Q: What chemical problem does this site pose for a binder?

A: The target is a type II toxin-antitoxin system RelE/ParE family toxin from Verrucomicrobiota. At this site, hydrophobic side chains from helices and strand lie among acidic and basic ones. The binder, a nanobody, has to cover greasy surface without leaving charges buried and unpaired. Every structure and outcome here is a computed prediction, not a laboratory measurement.

Q: The sequences follow, each numbered sequentially rather than by an antibody scheme.

Target: MREIVFYESDLGNKPVEEFLDNLDPAPRAKVVRTLELLRAQHIVPSKFWQKLSGTNLWELRVEYAGNIYRLLAATAKGNRVILVHGFQKKSQKTPRQDMEIAEQRQKGYLQTHGYL

Starting binder: QVQLVESGGGSVQAGGSLRLSCAASGQTFTVFLVGWFRQAPGKEREGVAALLKLIGKTYYADSVKGRFTVSLDNAKNTVYLQMNSLKPEDTALYYCAAGLSLSRTKLSPSAYDYWGQGTQVTVSA

A model of the two together, with the target as the first chain:
Amino acid sequence: MREIVFYESDLGNKPVEEFLDNLDPAPRAKVVRTLELLRAQHIVPSKFWQKLSGTNLWELRVEYAGNIYRLLAATAKGNRVILVHGFQKKSQKTPRQDMEIAEQRQKGYLQTHGYL
Amino acid sequence: QVQLVESGGGSVQAGGSLRLSCAASGQTFTVFLVGWFRQAPGKEREGVAALLKLIGKTYYADSVKGRFTVSLDNAKNTVYLQMNSLKPEDTALYYCAAGLSLSRTKLSPSAYDYWGQGTQVTVSA
């Protein structure tokens, strides 16, 4: 249903794929399964997938063994979900920095692929 | 642990077709990348085709583009390589491989963690 796209920078950097590669196999598998749910289901429970207030970004949240893994995404025409940033959050402090990274990548993607 | 078993190899005349199969078992949910490699006598193992499971993106060596197609049947945990318009240069031992990495070069052996024993393909002039 949705098309999942991994963001790639103009220089060929693949930050979300690298984030996933750096996870242990078990939490990575759970994140990938949750992405498959997002891809295939018209309705996804809000505990996994929600729009971030005050932004044009969405967040996929995956809990495994007391850790929370988060993927930030932009949406675009054609039911595209562009994964722009991934992080694991235990600290209270990094959400602004992660949001800024995601917003910069979203802007870059839309400038080259159209928003409308 | 993931186990891979190839089948479908054999002999065929140039211009013919073969379909290779690779049955996967074990902890297949950990696999993100599936691929086909080949090795002719006296040559290095080279990547032929790969498929990134999550998004279904495929990759092909230039020498096989338009002739070979990789596909996956998730319900059967089976990877296929459809080989059309075969040439004598395609003669090799073909290996199925499975990888846990998303970001590495998809046609490089270093992206793969599990390997099958191989199935022989022989293409006669």

In the first trial, is Phe32Asn + Ser101Phe predicted to bind less well than the starting design?

A: No, far better binding is predicted, so both substitutions are kept. In CDR1, Phe32 lies against the target's Arg28 and Val32, which the smaller Asn only grazes. In CDR3, Ser101 hydrogen bonds to the target's Asp21, whereas Phe rests against it. The binder's Leu100 also loses a backbone hydrogen bond to target Arg28. Moving bulk between loops may improve the fit, but neither substitution can be credited alone.

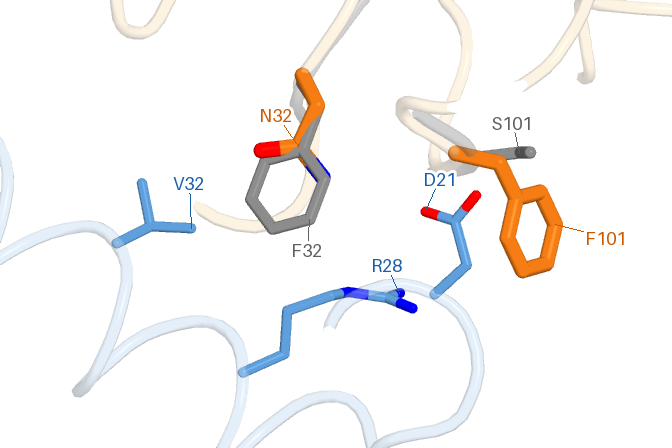
Phe32Asn + Ser101Phe near target Asp21, Arg28 and Val32, with old side chains gray, new ones orange and target residues blue. Each close-up shows one of several predicted models, with close polar atoms joined by dashes; some don't hold up in repeat predictions, and the text doesn't count them.

Q: So if I introduce Leu54Phe + Leu102Arg, does predicted binding go down?

A: Yes, it drops steeply, and the pair is discarded. Leu54 in CDR2 nestles against the target's Phe6, Leu35 and Glu36. Leu102 in CDR3 touches the target's Glu17 and Leu20, and its backbone hydrogen bonds to Asp21. The variant has no reliable pose, so crowding by the ring or poor burial of the charge can only be suspected.

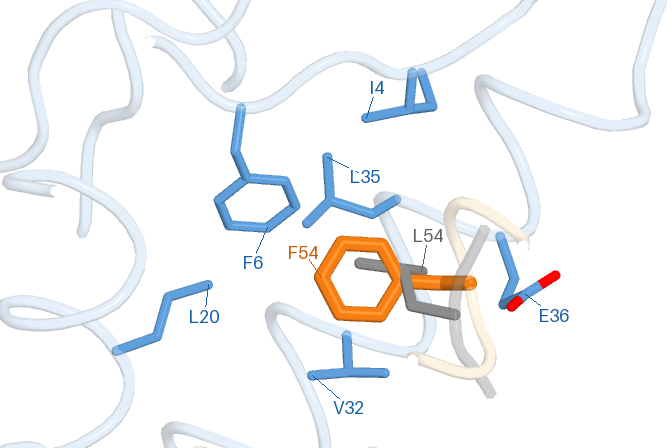
Leu54Phe, with target residues including Phe6, Leu35 and Glu36.

Q: Assuming Phe101Asn + Leu102Arg were built, would it beat the best design so far?

A: Probably not; it would fall far short. Two hydrophobic CDR3 side chains that cover the target's Glu17, Leu20 and Asp21 become polar, and no dependable binding mode emerges. Arg102 is common to both setbacks, but never appears alone.

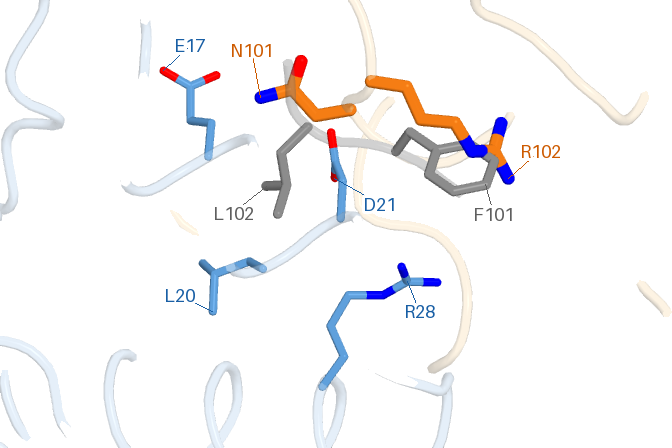
Phe101Asn + Leu102Arg laid onto the earlier design's pose, near target Glu17, Leu20, Asp21 and Arg28.

Q: Is Leu52Gln likely to harm binding?

A: No, it is likely beneficial, and it joins the best design so far. Leu52 in CDR2 only brushes the target's Phe6, and Gln makes no lasting contact, while the backbone bond from binder Leu100 to target Arg28 returns. The gain may be indirect, with a polar residue suiting a poorly buried position and letting the loops settle.

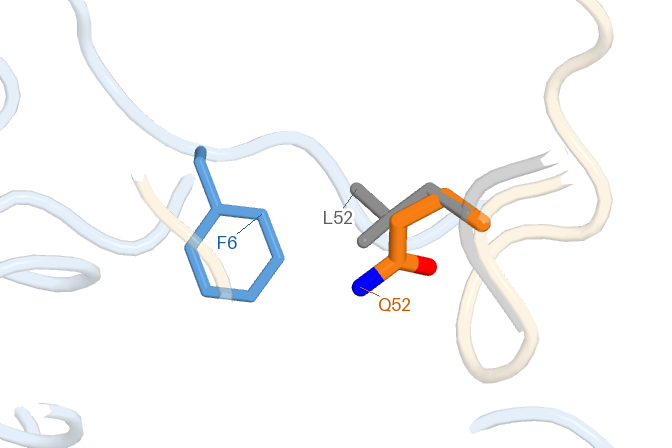
Leu52Gln beside target Phe6.

Q: Suppose Leu54Tyr + Leu102Pro were introduced. What would happen to binding?

A: It would probably weaken greatly, so both leucines stay. No trustworthy pose remains. Tyr may be too large for the space Leu54 fills among the target's Phe6, Val32, Leu35 and Glu36. Pro restricts the CDR3 backbone and lacks an amide hydrogen, which could disrupt the bond to target Asp21.

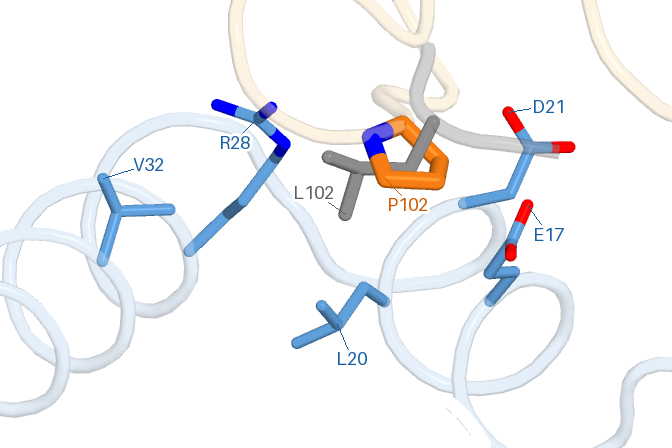
Leu102Pro, with target residues including Glu17, Leu20 and Asp21.

Q: How is Ile55Thr + Gly56Arg expected to bind, compared with the best design so far?

A: More tightly in the prediction, and both are carried forward. In CDR2, Ile55 touches the target's Ile4, while Thr meets Phe6 instead. Gly56 has no stable contact, and Arg sits near the target's Arg39, a like charge that hardly explains a gain. Elsewhere, binder Gln52 now lies against target Phe6 and hydrogen bonds to Glu17, and binder Leu54 reaches target Ile4. A better-seated loop is a plausible cause.

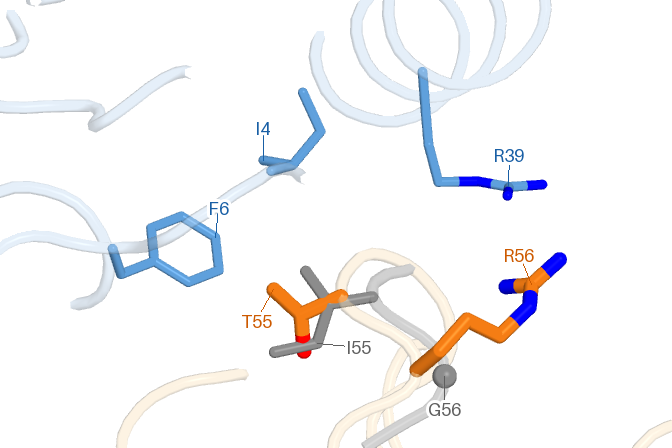
Ile55Thr + Gly56Arg with target Ile4, Phe6 and Arg39.

Q: Is Val31Ile + Val34Leu expected to bind less well than the best design so far?

A: No, comparable binding is expected, and the valines stay. Neither CDR1 position holds a contact with the target before or after, so slightly larger side chains presumably have little to offer. Binder Arg56 comes to rest against target Arg39, without evident benefit.

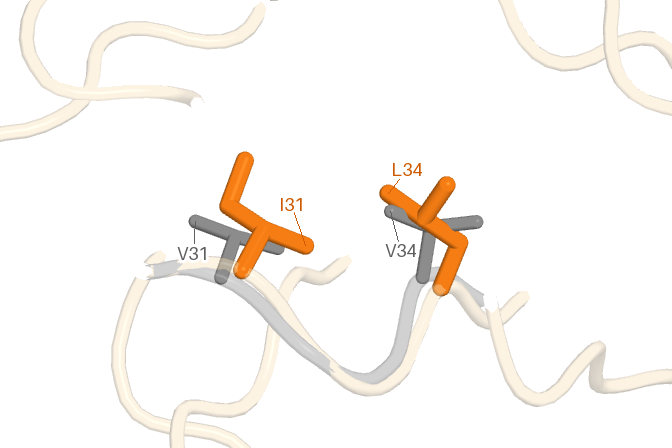
Val31Ile + Val34Leu, with no target residue close enough to draw.

Q: If I introduce Leu102Gly + Ser103Gly, does predicted binding go down?

A: Yes, sharply, and the pair is dropped. Gly102 keeps the backbone bond to target Asp21 but gives up leucine's packing against Phe6, Glu17 and Leu20. Ser103 touches target Glu17 and bonds to Asp21 through both backbone and side chain, whereas Gly103 has only a backbone bond to Glu17. The binder's Leu100 and Phe101 shift their contacts, and its Phe29 leaves target Ala29. Adjacent glycines may leave CDR3 loose and poorly anchored.

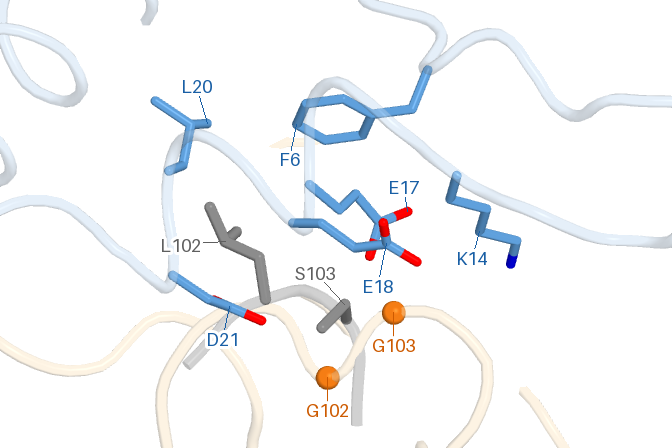
Leu102Gly + Ser103Gly, with target residues including Phe6, Glu17, Leu20 and Asp21.

Q: Assuming Leu102Gly alone were built, would it beat the best design so far?

A: Probably not; they would be about even, so Leu102 stays. Gly merely skims the target's Glu17 and Asp21, and binder Gln52 loses its bond to Glu17. Neighbors seem to compensate: binder Phe101 leaves target Asp21 for Phe6, and binder Leu100 settles against target Asp21 and Arg28. This points to Ser103Gly as the costly part of the previous trial, at least alongside Gly102.

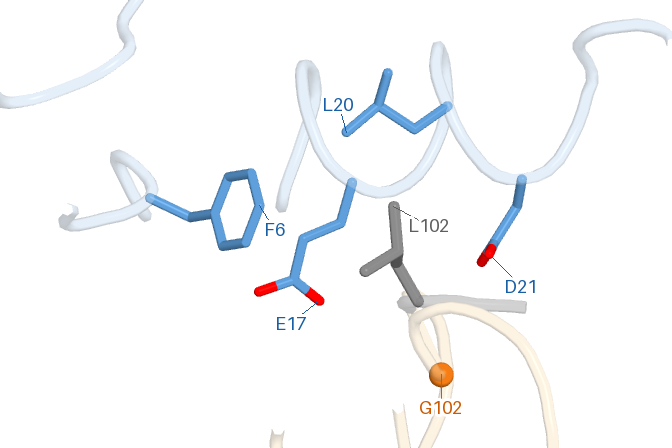
Leu102Gly with target Phe6, Glu17, Leu20 and Asp21.

Q: Is Thr105Ile likely to harm binding?

A: No, it is likely neutral, and it is not adopted. Neither side chain at this CDR3 position engages the target consistently, so the extra hydrophobic surface apparently has nothing to cover.

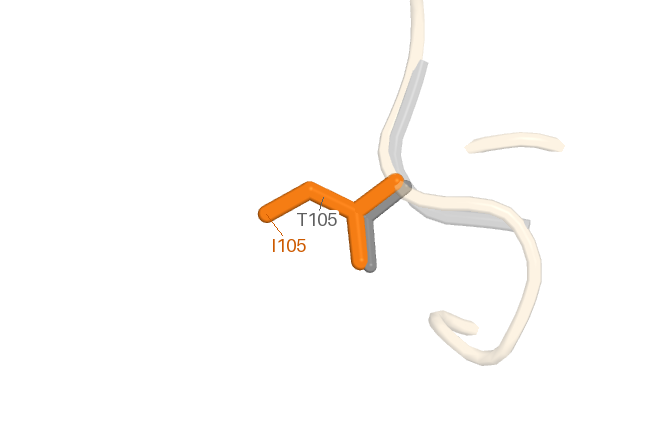
Thr105Ile, with no target residue near enough to draw.

Q: Suppose Arg56Val + Phe101Ala were introduced. What would happen to binding?

A: It would probably weaken, so neither is kept. Val56 removes the like charge near target Arg39, which it scarcely touches, and the backbones of binder Lys53 and Leu54 gain hydrogen bonds to that arginine. Ala101, however, hardly reaches the target's Asp21 and Arg28, which Phe covers. Losing the ring may outweigh the CDR2 gains, though the effects are not separated.

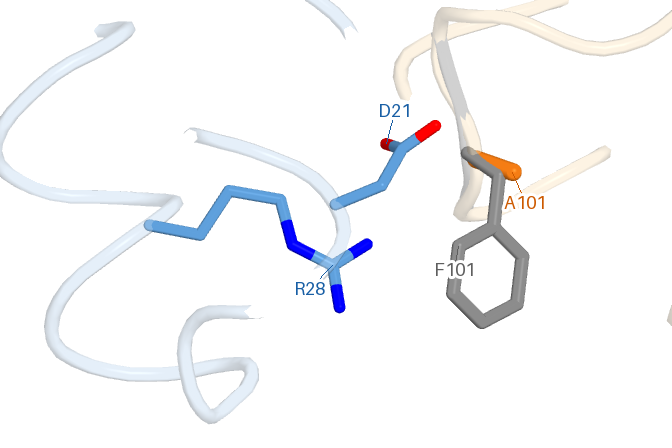
Phe101Ala with target Asp21 and Arg28.

Q: How is Leu54Ile + Leu100Gln expected to bind, compared with the best design so far?

A: About equally well in the prediction, and the leucines remain. Ile54 keeps the target's Ile4, Phe6 and Leu35, trading Glu36 for Val32. In CDR3, Gln100 hydrogen bonds to target Arg28, replacing the bond from leucine's backbone. Each substitution seems to preserve its predecessor's role.

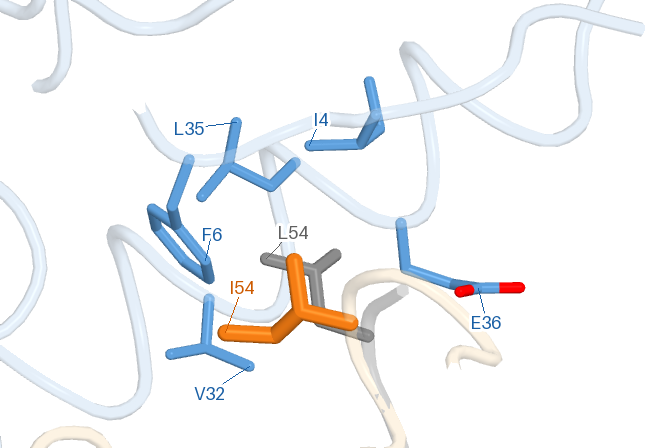
Leu54Ile with target Ile4, Phe6, Val32, Leu35 and Glu36.

Q: Is Phe29Leu + Leu54Ala predicted to bind less well than the best design so far?

A: Yes, much weaker binding is predicted, and both are set aside. Phe29 in CDR1 rests on the target's Ala29, while Leu54 fills the patch around Ile4, Phe6 and Leu35. With both shrunk, the binder finds no convincing placement. Ala may leave that patch underfilled, but the loss of the CDR1 ring could also matter.

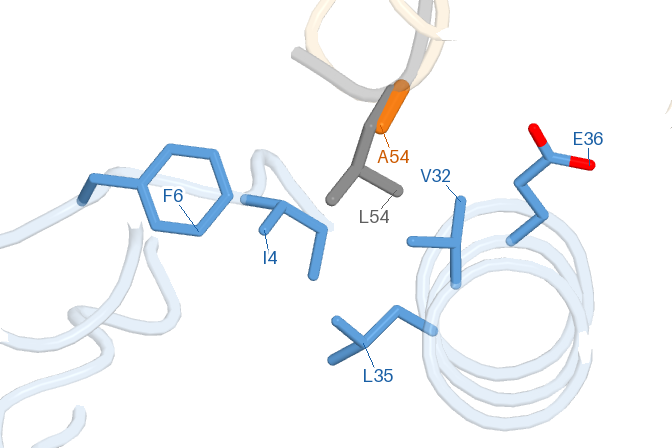
Leu54Ala laid onto the earlier design's pose, with target residues including Ile4, Phe6 and Leu35.

Q: If I introduce Leu54Arg + Phe101Gln, does predicted binding go down?

A: Yes, it falls a long way, and the design stays as it is. The pose becomes uncertain. Arg54 would push a charge into a largely hydrophobic patch, despite the target's nearby Glu36, and Gln101 would remove the flat ring covering target Asp21 and Arg28. Either could be responsible.

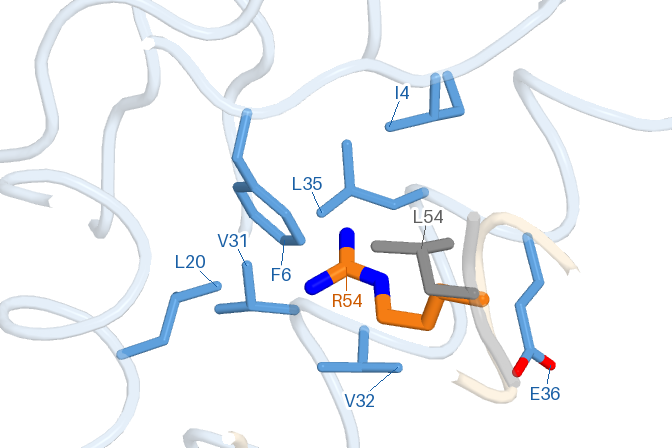
Leu54Arg laid onto the earlier design's pose, with target residues including Phe6, Leu35 and Glu36.

Q: Assuming Leu102Ile were built, would it beat the best design so far?

A: Probably not; it would fall short. Ile keeps the packing against the target's Phe6, Glu17 and Leu20 and the backbone bond to Asp21, so the contacts do not explain the loss. Since Gly is tolerated here, branching next to the backbone may strain the loop.

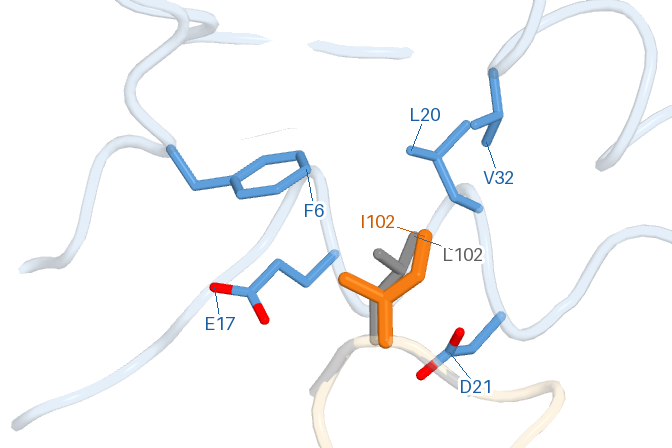
Leu102Ile, with target residues including Phe6, Glu17, Leu20 and Asp21.

Q: Is Asn32Asp + Phe101Tyr likely to harm binding?

A: Yes, it is likely very harmful, and neither is retained. Asp32 loses Asn's light touch on the target's Arg28 and Val32 and forms no salt bridge. Tyr101 covers target Asp21 and Arg28 as Phe does. Binder Thr30 and Leu102 gain packing against target Ala29 and Asp21, respectively, but binder Gln52 loses both Phe6 and Glu17 on the target. An unpaired charge or the added hydroxyl may shift the binder.

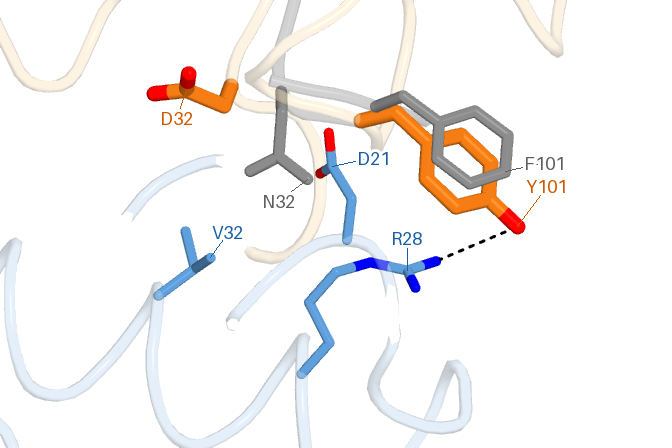
Asn32Asp + Phe101Tyr with target Asp21, Arg28 and Val32.

Q: Suppose Leu100Gly + Phe101Asp were introduced. What would happen to binding?

A: It would probably weaken severely, so the pair is rejected. No credible pose is found. Gly100 may loosen the backbone that bonds to target Arg28, while Asp101 replaces the ring with a negative charge beside target Asp21, inviting repulsion.

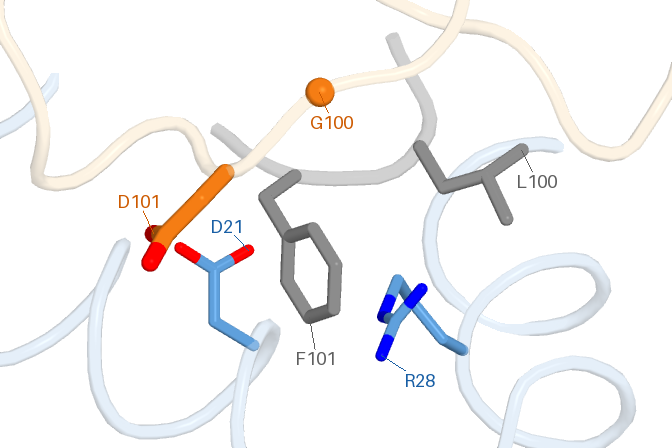
Leu100Gly + Phe101Asp laid onto the earlier design's pose, near target Asp21 and Arg28.

Q: Which design is best overall?

A: The one carrying Phe32Asn + Leu52Gln + Ile55Thr + Gly56Arg + Ser101Phe. It is predicted to bind far better than the start, with a confidently modelled interface.

Final binder: QVQLVESGGGSVQAGGSLRLSCAASGQTFTVNLVGWFRQAPGKEREGVAALQKLTRKTYYADSVKGRFTVSLDNAKNTVYLQMNSLKPEDTALYYCAAGLFLSRTKLSPSAYDYWGQGTQVTVSA

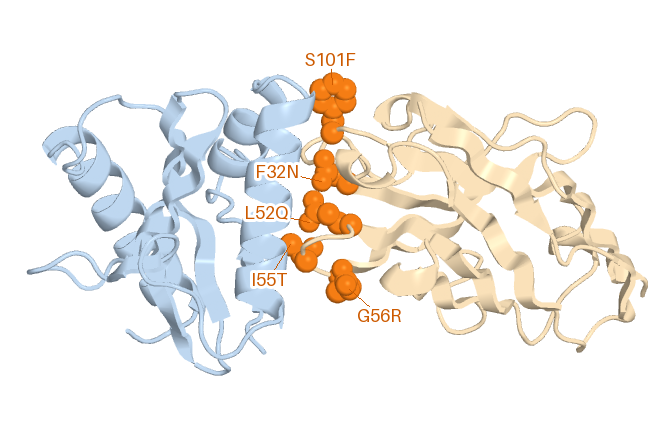
The whole final complex, with the target pale blue, the binder pale orange and side chains that differ from the start as orange spheres.

Q: What does this target want from a binder?

A: The predictions favor a medium-sized aliphatic side chain, Leu or Ile, at binder position 54, against the target's Ile4, Phe6 and Leu35. Around it, they favor polar Gln52, reaching target Phe6 and Glu17, and Thr55 together with Arg56.

In CDR3, they favor Phe101 over the target's Asp21 and Arg28, Ser103 hydrogen bonded to Asp21, and a bond to Arg28 from position 100. Position 102 accepts Leu or Gly better than Ile. In CDR1, the best design keeps Phe29 against target Ala29 and a small, neutral Asn32. Adding hydrophobic bulk at binder positions 31, 34 and 105 brings no predicted gain.

The predictions disfavor aromatic, tiny or charged residues at binder position 54, replacement of Phe101, Arg or Pro at 102, and glycines at both 102 and 103. Most of those warnings come from paired substitutions, so they apply more firmly to the combinations than to any single residue.